# Designing a nanobody against an LTXXQ motif family protein

The target is an LTXXQ motif family protein from Bacteroidota.

Target sequence: MKKFFYLLLIAAGISAGAAAQPGGGGGANVQGLKIAFVTRQLDLNSDEAQKFWPVYYDYSDELKDLRKTEKTVDVLVFEEKVLNLRKKYKAEFKKILGTEERANKALTIDRDFNAVVKKELAQRAEARRQQQPRNN

Starting nanobody, numbered sequentially along the chain: QVQLQESGGGLVQAGGSLRLSCAASGIISNILFMAWYRQTPGKQRERIAIIYADGYISYVDSVKGRFTISRDDAKNTMYLQMNSLIPEDTAVYYCNLLLDEGGKFQGFWGRGTQVTVSS

In silico complex, binder last:
Amino acid sequence: MKKFFYLLLIAAGISAGAAAQPGGGGGANVQGLKIAFVTRQLDLNSDEAQKFWPVYYDYSDELKDLRKTEKTVDVLVFEEKVLNLRKKYKAEFKKILGTEERANKALTIDRDFNAVVKKELAQRAEARRQQQPRNN
Amino acid sequence: QVQLQESGGGLVQAGGSLRLSCAASGIISNILFMAWYRQTPGKQRERIAIIYADGYISYVDSVKGRFTISRDDAKNTMYLQMNSLIPEDTAVYYCNLLLDEGGKFQGFWGRGTQVTVSS
């Protein structure tokens, strides 16, 4: 756990990949950290990873498109559509991952990653305030 | 193409030690993890040790305290130090590597190296 947070800190503080990779700046670093986080948290083996990520990207894209309609449709219609989308992809994740437990974790893993990032950013902001007394 | 080469296998008496190496060659960029598996005839391949890009390490219970995984990032080489070997450790040992090539994931396997532990 501590080493994962150190990798997150390094990627956020120094974007050597952004300078060396066209079109891959800060976004590429965050995506790479997410890939590493999800791979470990789901305990993906190499065969599973090759099958999982295309399906996860399809899920993420469909969910993003659905969320664009959130303010233009009835709240319960929107919630039903989200539920149906997640049921569809739970079945796909279960085929790849083998168990309902791991499929359920795949459905919540994005939320878990965002929570870790949010906590880390808050900790960095607190550390900066403690390092800059009185002058800023 | 990435190629994996295991070495260091062989015959050893129970209680002995072996050190396995897995050298990765080719164009190697974003390694997500490196792992050791073993397989006995008639059984599925079992992951016994894994080291992730962030240095987190995990072992199966049957090898904890006896086996140590490590890596040398400068040489793209992974090691498995195997101490206090028992006949049940007799298997073909494989190294495995997962790469992230710009969002495209590729798994690679070595050809395996035989470890035989005599009683």

All structures and binding changes here are computer predictions, not laboratory measurements.

## CDR1 and CDR2 near target I35 and R40

The first design is L32→D + D54→Q. The binder's L32, in CDR1, rests against target I35, while its D54, in CDR2, touches target F4 and L7 and forms a salt bridge with R40. The pair is expected to hurt badly, and no reliable binding arrangement emerges. Burying a charge and losing an ion pair are both plausible causes. The starting nanobody remains the working design, the best so far and the basis for further mutations.

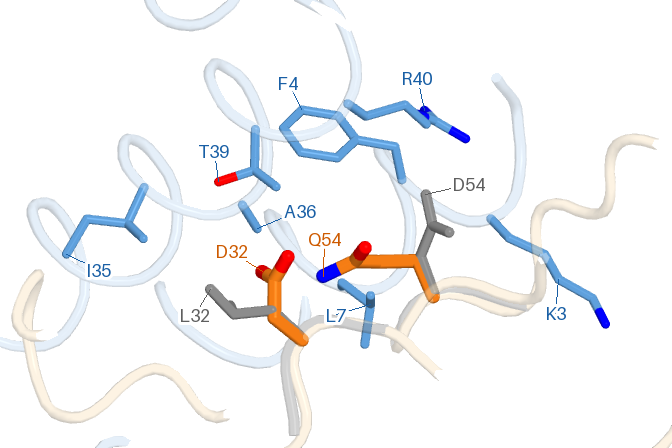
L32→D + D54→Q overlaid on the earlier pose near target I35 and R40, with old side chains gray, new ones orange and target residues blue. The close-ups each come from a single predicted structure, whose polar contacts are dashed; the text follows the consensus of the predictions, so the two can differ.

Next, I31→V shortens a CDR1 residue that has no lasting contact with the target. The prediction comes out about level. Valine makes no steady contact either, which probably explains the indifference, and I31 stays.

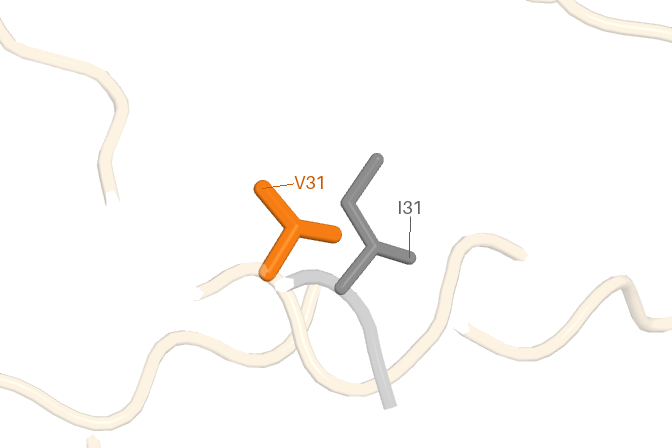
I31→V, with no target residue near enough to draw.

D54→T changes only the binder's partner for target R40, F4 and L7. This design comes out far behind in the prediction, with no dependable pose. Threonine is small and polar but cannot form a salt bridge, suggesting that polarity alone is insufficient.

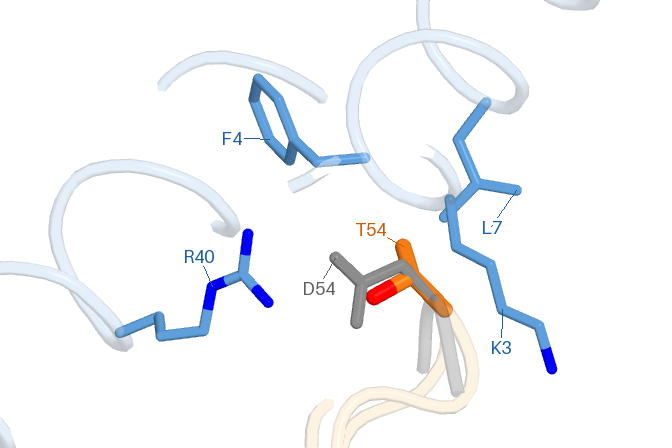
D54→T overlaid on the earlier pose beside target F4, L7 and R40.

## Around target S46 and R40

L98→I + G103→T alters CDR3, where L98 lies against target S46 and A49 and G103 only grazes target Y57. Together they are expected to hurt severely, and the nanobody's placement becomes uncertain. Both new side chains branch next to the backbone, which could strain the loop, but either might be responsible.

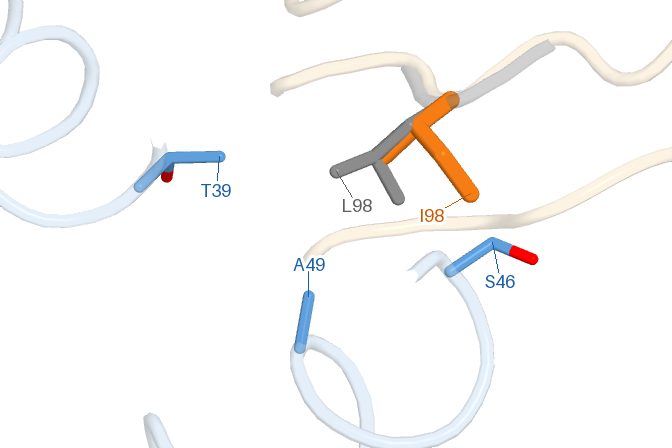
L98→I overlaid on the earlier pose near target T39, S46 and A49.

D54→W puts a large aromatic ring where the binder's aspartate meets target F4, L7 and R40. The prediction leaves it far behind, without a credible pose. Tryptophan can in principle pack on hydrophobic groups or stack with arginine, but that apparently cannot replace the negative charge.

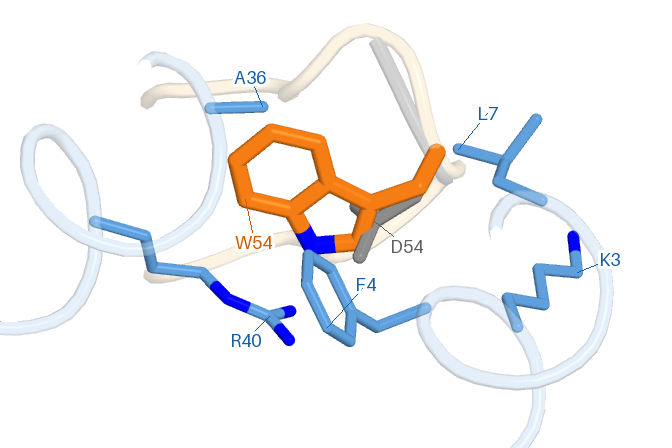
D54→W overlaid on the earlier pose near target F4, L7 and R40.

N96→S shortens the CDR3 residue that hydrogen-bonds to target S46. It is expected to hurt a great deal. Serine still makes the bond, but the nanobody shifts and its F33 loses touch with target S46. Asparagine's length and shape may therefore matter for holding the partners in register.

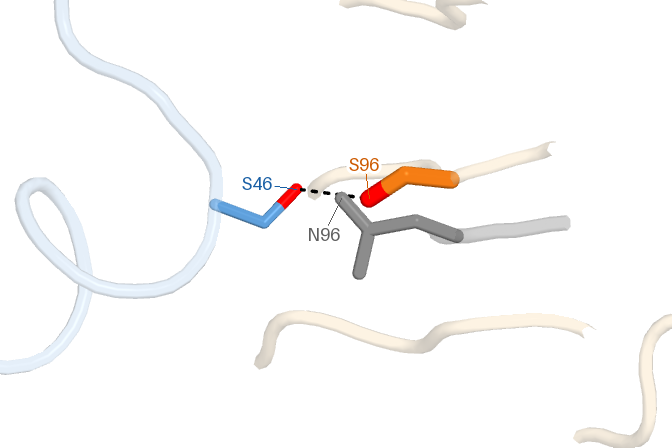
N96→S beside target S46.

## CDR3 along the target's helices

D100→I + F105→P changes more of CDR3. D100 merely brushes target I35, while F105 contacts target I35, Q50 and W53. The design comes out ahead in the prediction. I100 now sits against target G32 and I35, and P105 against I35, A49 and W53. Isoleucine likely suits this nonpolar patch better than a charge does, and proline may stiffen the loop, though their contributions cannot be separated. Both enter the working design.

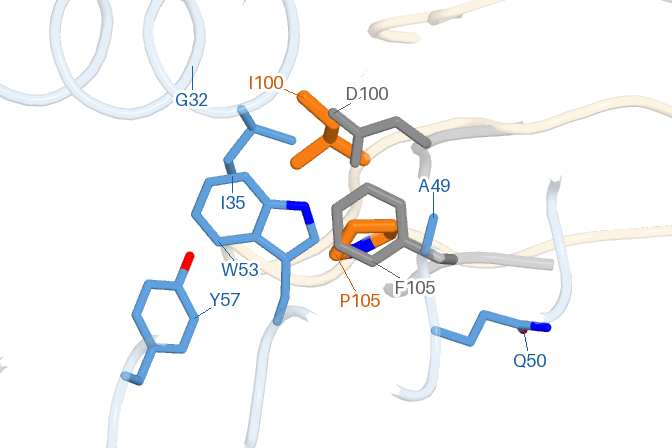
D100→I + F105→P among target G32, I35, A49 and W53.

In L98→P + G107→S, the leucine being replaced covers target S46 and A49, and the glycine's backbone hydrogen-bonds to target Q50. The combination is expected to hurt heavily and yields no trustworthy pose. Proline removes a backbone NH and serine restricts a flexible position, so either could distort CDR3. Neither is kept.

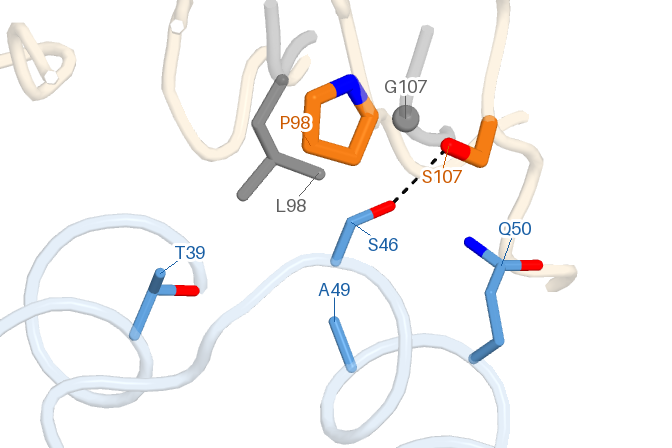
L98→P + G107→S near target S46, A49 and Q50.

K104→F replaces a CDR3 lysine that makes no consistent target contact. This mutation is expected to help. The new ring lies against target P54 and Y57, probably adding nonpolar packing on a surface the lysine left unused. F104 joins I100 and P105 in the working design.

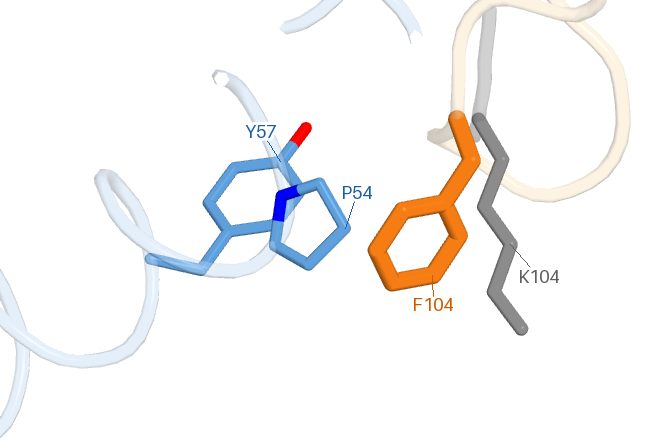
K104→F beside target P54 and Y57.

N96→F + G103→R enlarges the binder's N96, hydrogen-bonded to target S46, and G103, whose backbone now hydrogen-bonds to target Y57. The design falls far behind in the prediction and has no convincing pose. Phenylalanine cannot reproduce asparagine's bond, and arginine may not fit the shape the loop takes at glycine; their shares of the loss are unknown.

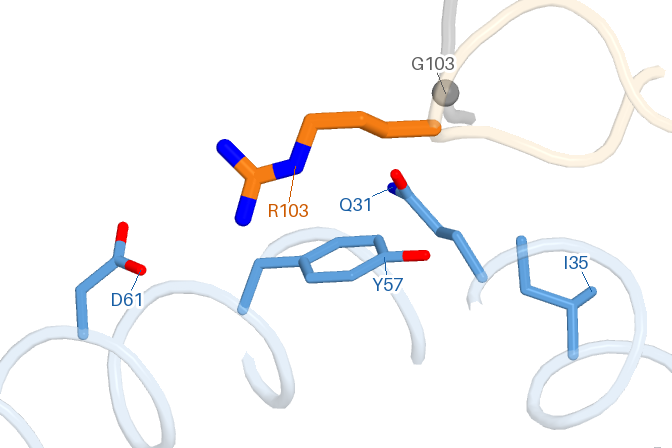
G103→R near target Q31, I35, Y57 and D61.

## The surface from target T39 to Y57

F33→I removes a CDR1 ring that rests on target N45 and S46. It comes out behind in the prediction. I33 touches target T39 and N45 instead. The binder's L32 also gains T39 and its Y52 gains T39 and D43, while its L98 loses A49. The flat ring probably seats the nanobody better, despite these added contacts, so F33 stays.

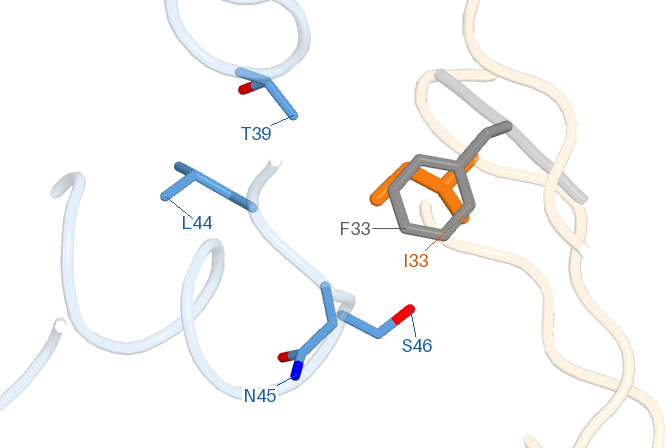
F33→I near target T39, N45 and S46.

N96→L + F104→Y replaces the binder's hydrogen-bond partner for target S46 and adds a hydroxyl to the ring on target P54 and Y57. A large setback is predicted. Y104 keeps those neighbours, but L96 touches S46 without a hydrogen bond, the pose moves, and the binder's L98 leaves target A49. Since N96→S alone also moved the pose, position 96 is the likelier cause, although tyrosine is not tested separately.

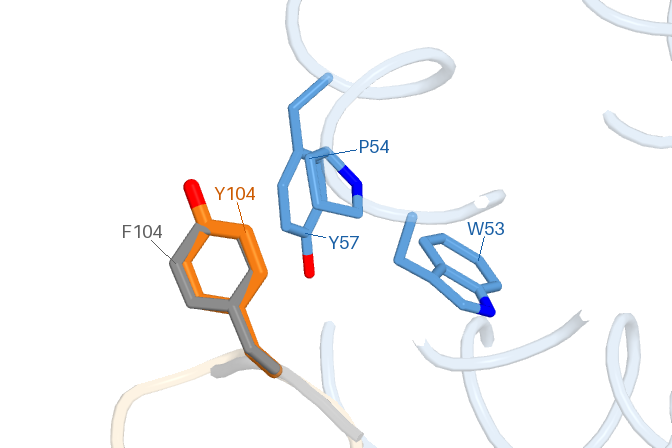
F104→Y near target W53, P54 and Y57.

D54→L offers a nonpolar side chain where the working design's aspartate touches target F4 and pairs with R40. It is expected to hurt greatly, leaving no reliable pose. Threonine, tryptophan and leucine differ widely yet fare alike, which points to the missing charge as the shared problem.

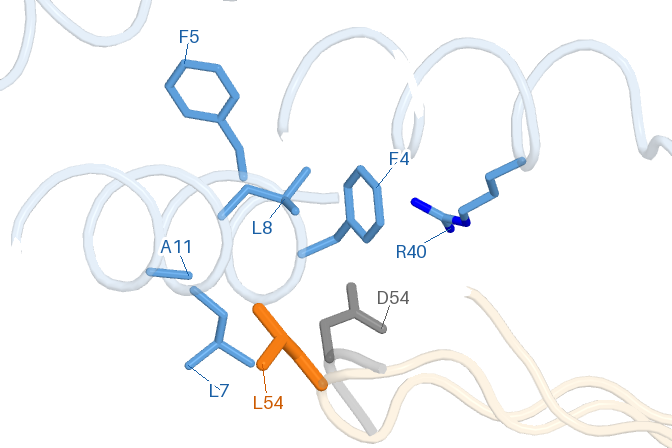
D54→L near target F4, L7 and R40.

## Around target I35, A49 and W53

N30→R + P105→N changes a CDR1 residue with no stable target contact and the CDR3 proline on target A49 and W53. The result trails far behind in the prediction. R30 hardly reaches target G32, while N105 keeps the proline's contacts and hydrogen-bonds to W53. However, the binder's L32 trades target I35 for T39, and its F104 loses P54. A looser CDR3 might explain this, but the arginine could also contribute.

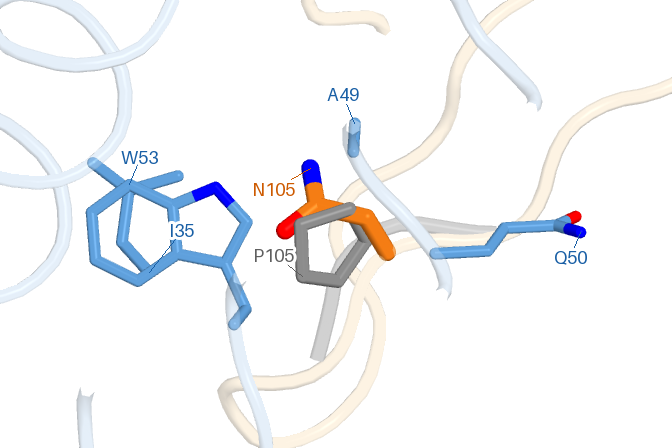
P105→N near target I35, A49 and W53.

L98→V shortens the binder's side chain on target S46 and A49. This is expected to hurt. Valine keeps S46 but loses A49, while the binder's L32 picks up target T39 and its D54 picks up K3. Leucine's reach and shape seem to fit best, consistent with the paired designs carrying isoleucine or proline here.

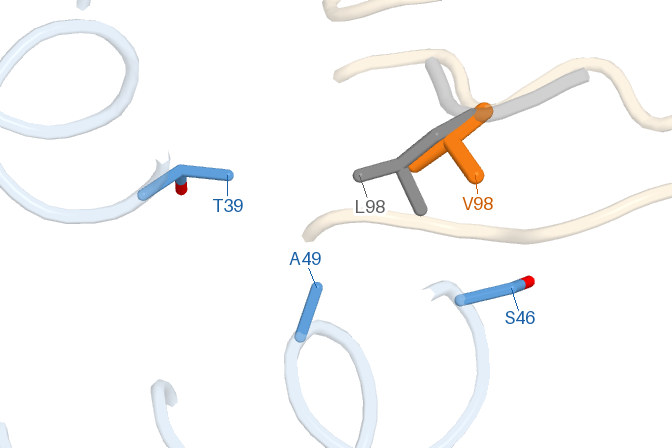
L98→V near target S46 and A49.

I100→F enlarges the CDR3 residue resting on target I35. The prediction puts it behind the working design, so I100 stays. The ring touches both target G32 and I35, so the contacts alone do not explain the loss.

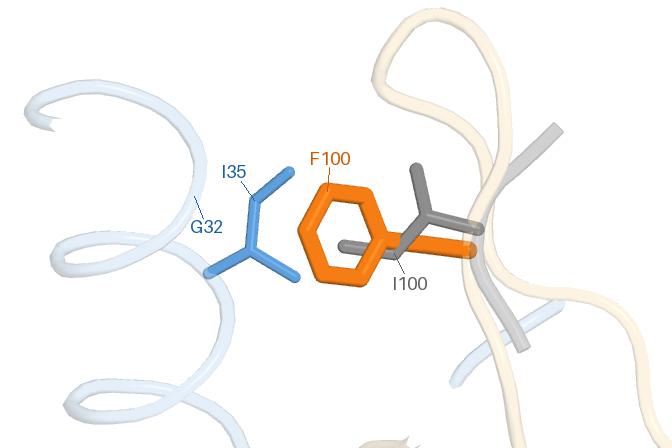
I100→F beside target G32 and I35.

## What the target wants from a binder

The best design overall carries D100→I + K104→F + F105→P. It comes out far ahead of the starting nanobody in the prediction, with a confidently modelled interface.

Final sequence: QVQLQESGGGLVQAGGSLRLSCAASGIISNILFMAWYRQTPGKQRERIAIIYADGYISYVDSVKGRFTISRDDAKNTMYLQMNSLIPEDTAVYYCNLLLIEGGFPQGFWGRGTQVTVSS

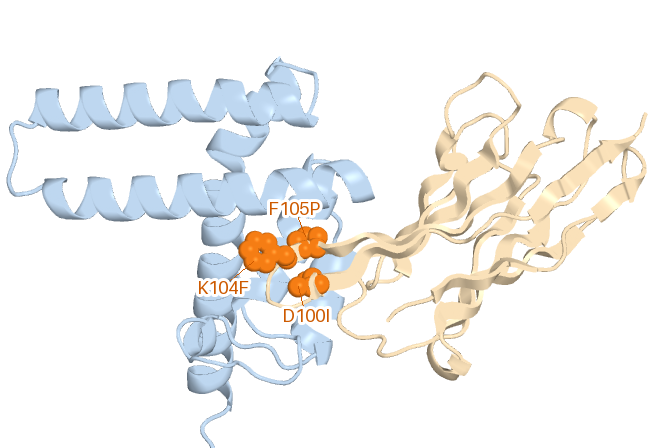
The final complex, with the target pale blue, the binder pale orange and side chains that differ from the start as orange spheres.

The predictions favor precise polar anchors: the binder's negatively charged D54 opposite target R40, and its N96 at target S46. The binder's R47 also pairs with target D43, and its Y52 and Y56 lie against R40, though none of these is varied.

Around the anchors, the predictions favor well-fitted nonpolar side chains. The binder's F33 covers target N45 and S46, L98 spans S46 and A49, and L32 meets I35 and A36. CDR3 extends the surface with I100 on target I35, P105 on A49 and W53, and aromatic F104 on P54 and Y57. Its glycines 103 and 107 make backbone hydrogen bonds to target Y57 and Q50; they seem worth preserving, although each is changed only alongside another mutation.

The predictions argue against neutralizing binder position 54, replacing N96, shrinking F33 or L98, and enlarging I100 to phenylalanine. An added contact appears useful only when the rest of the interface keeps its fit.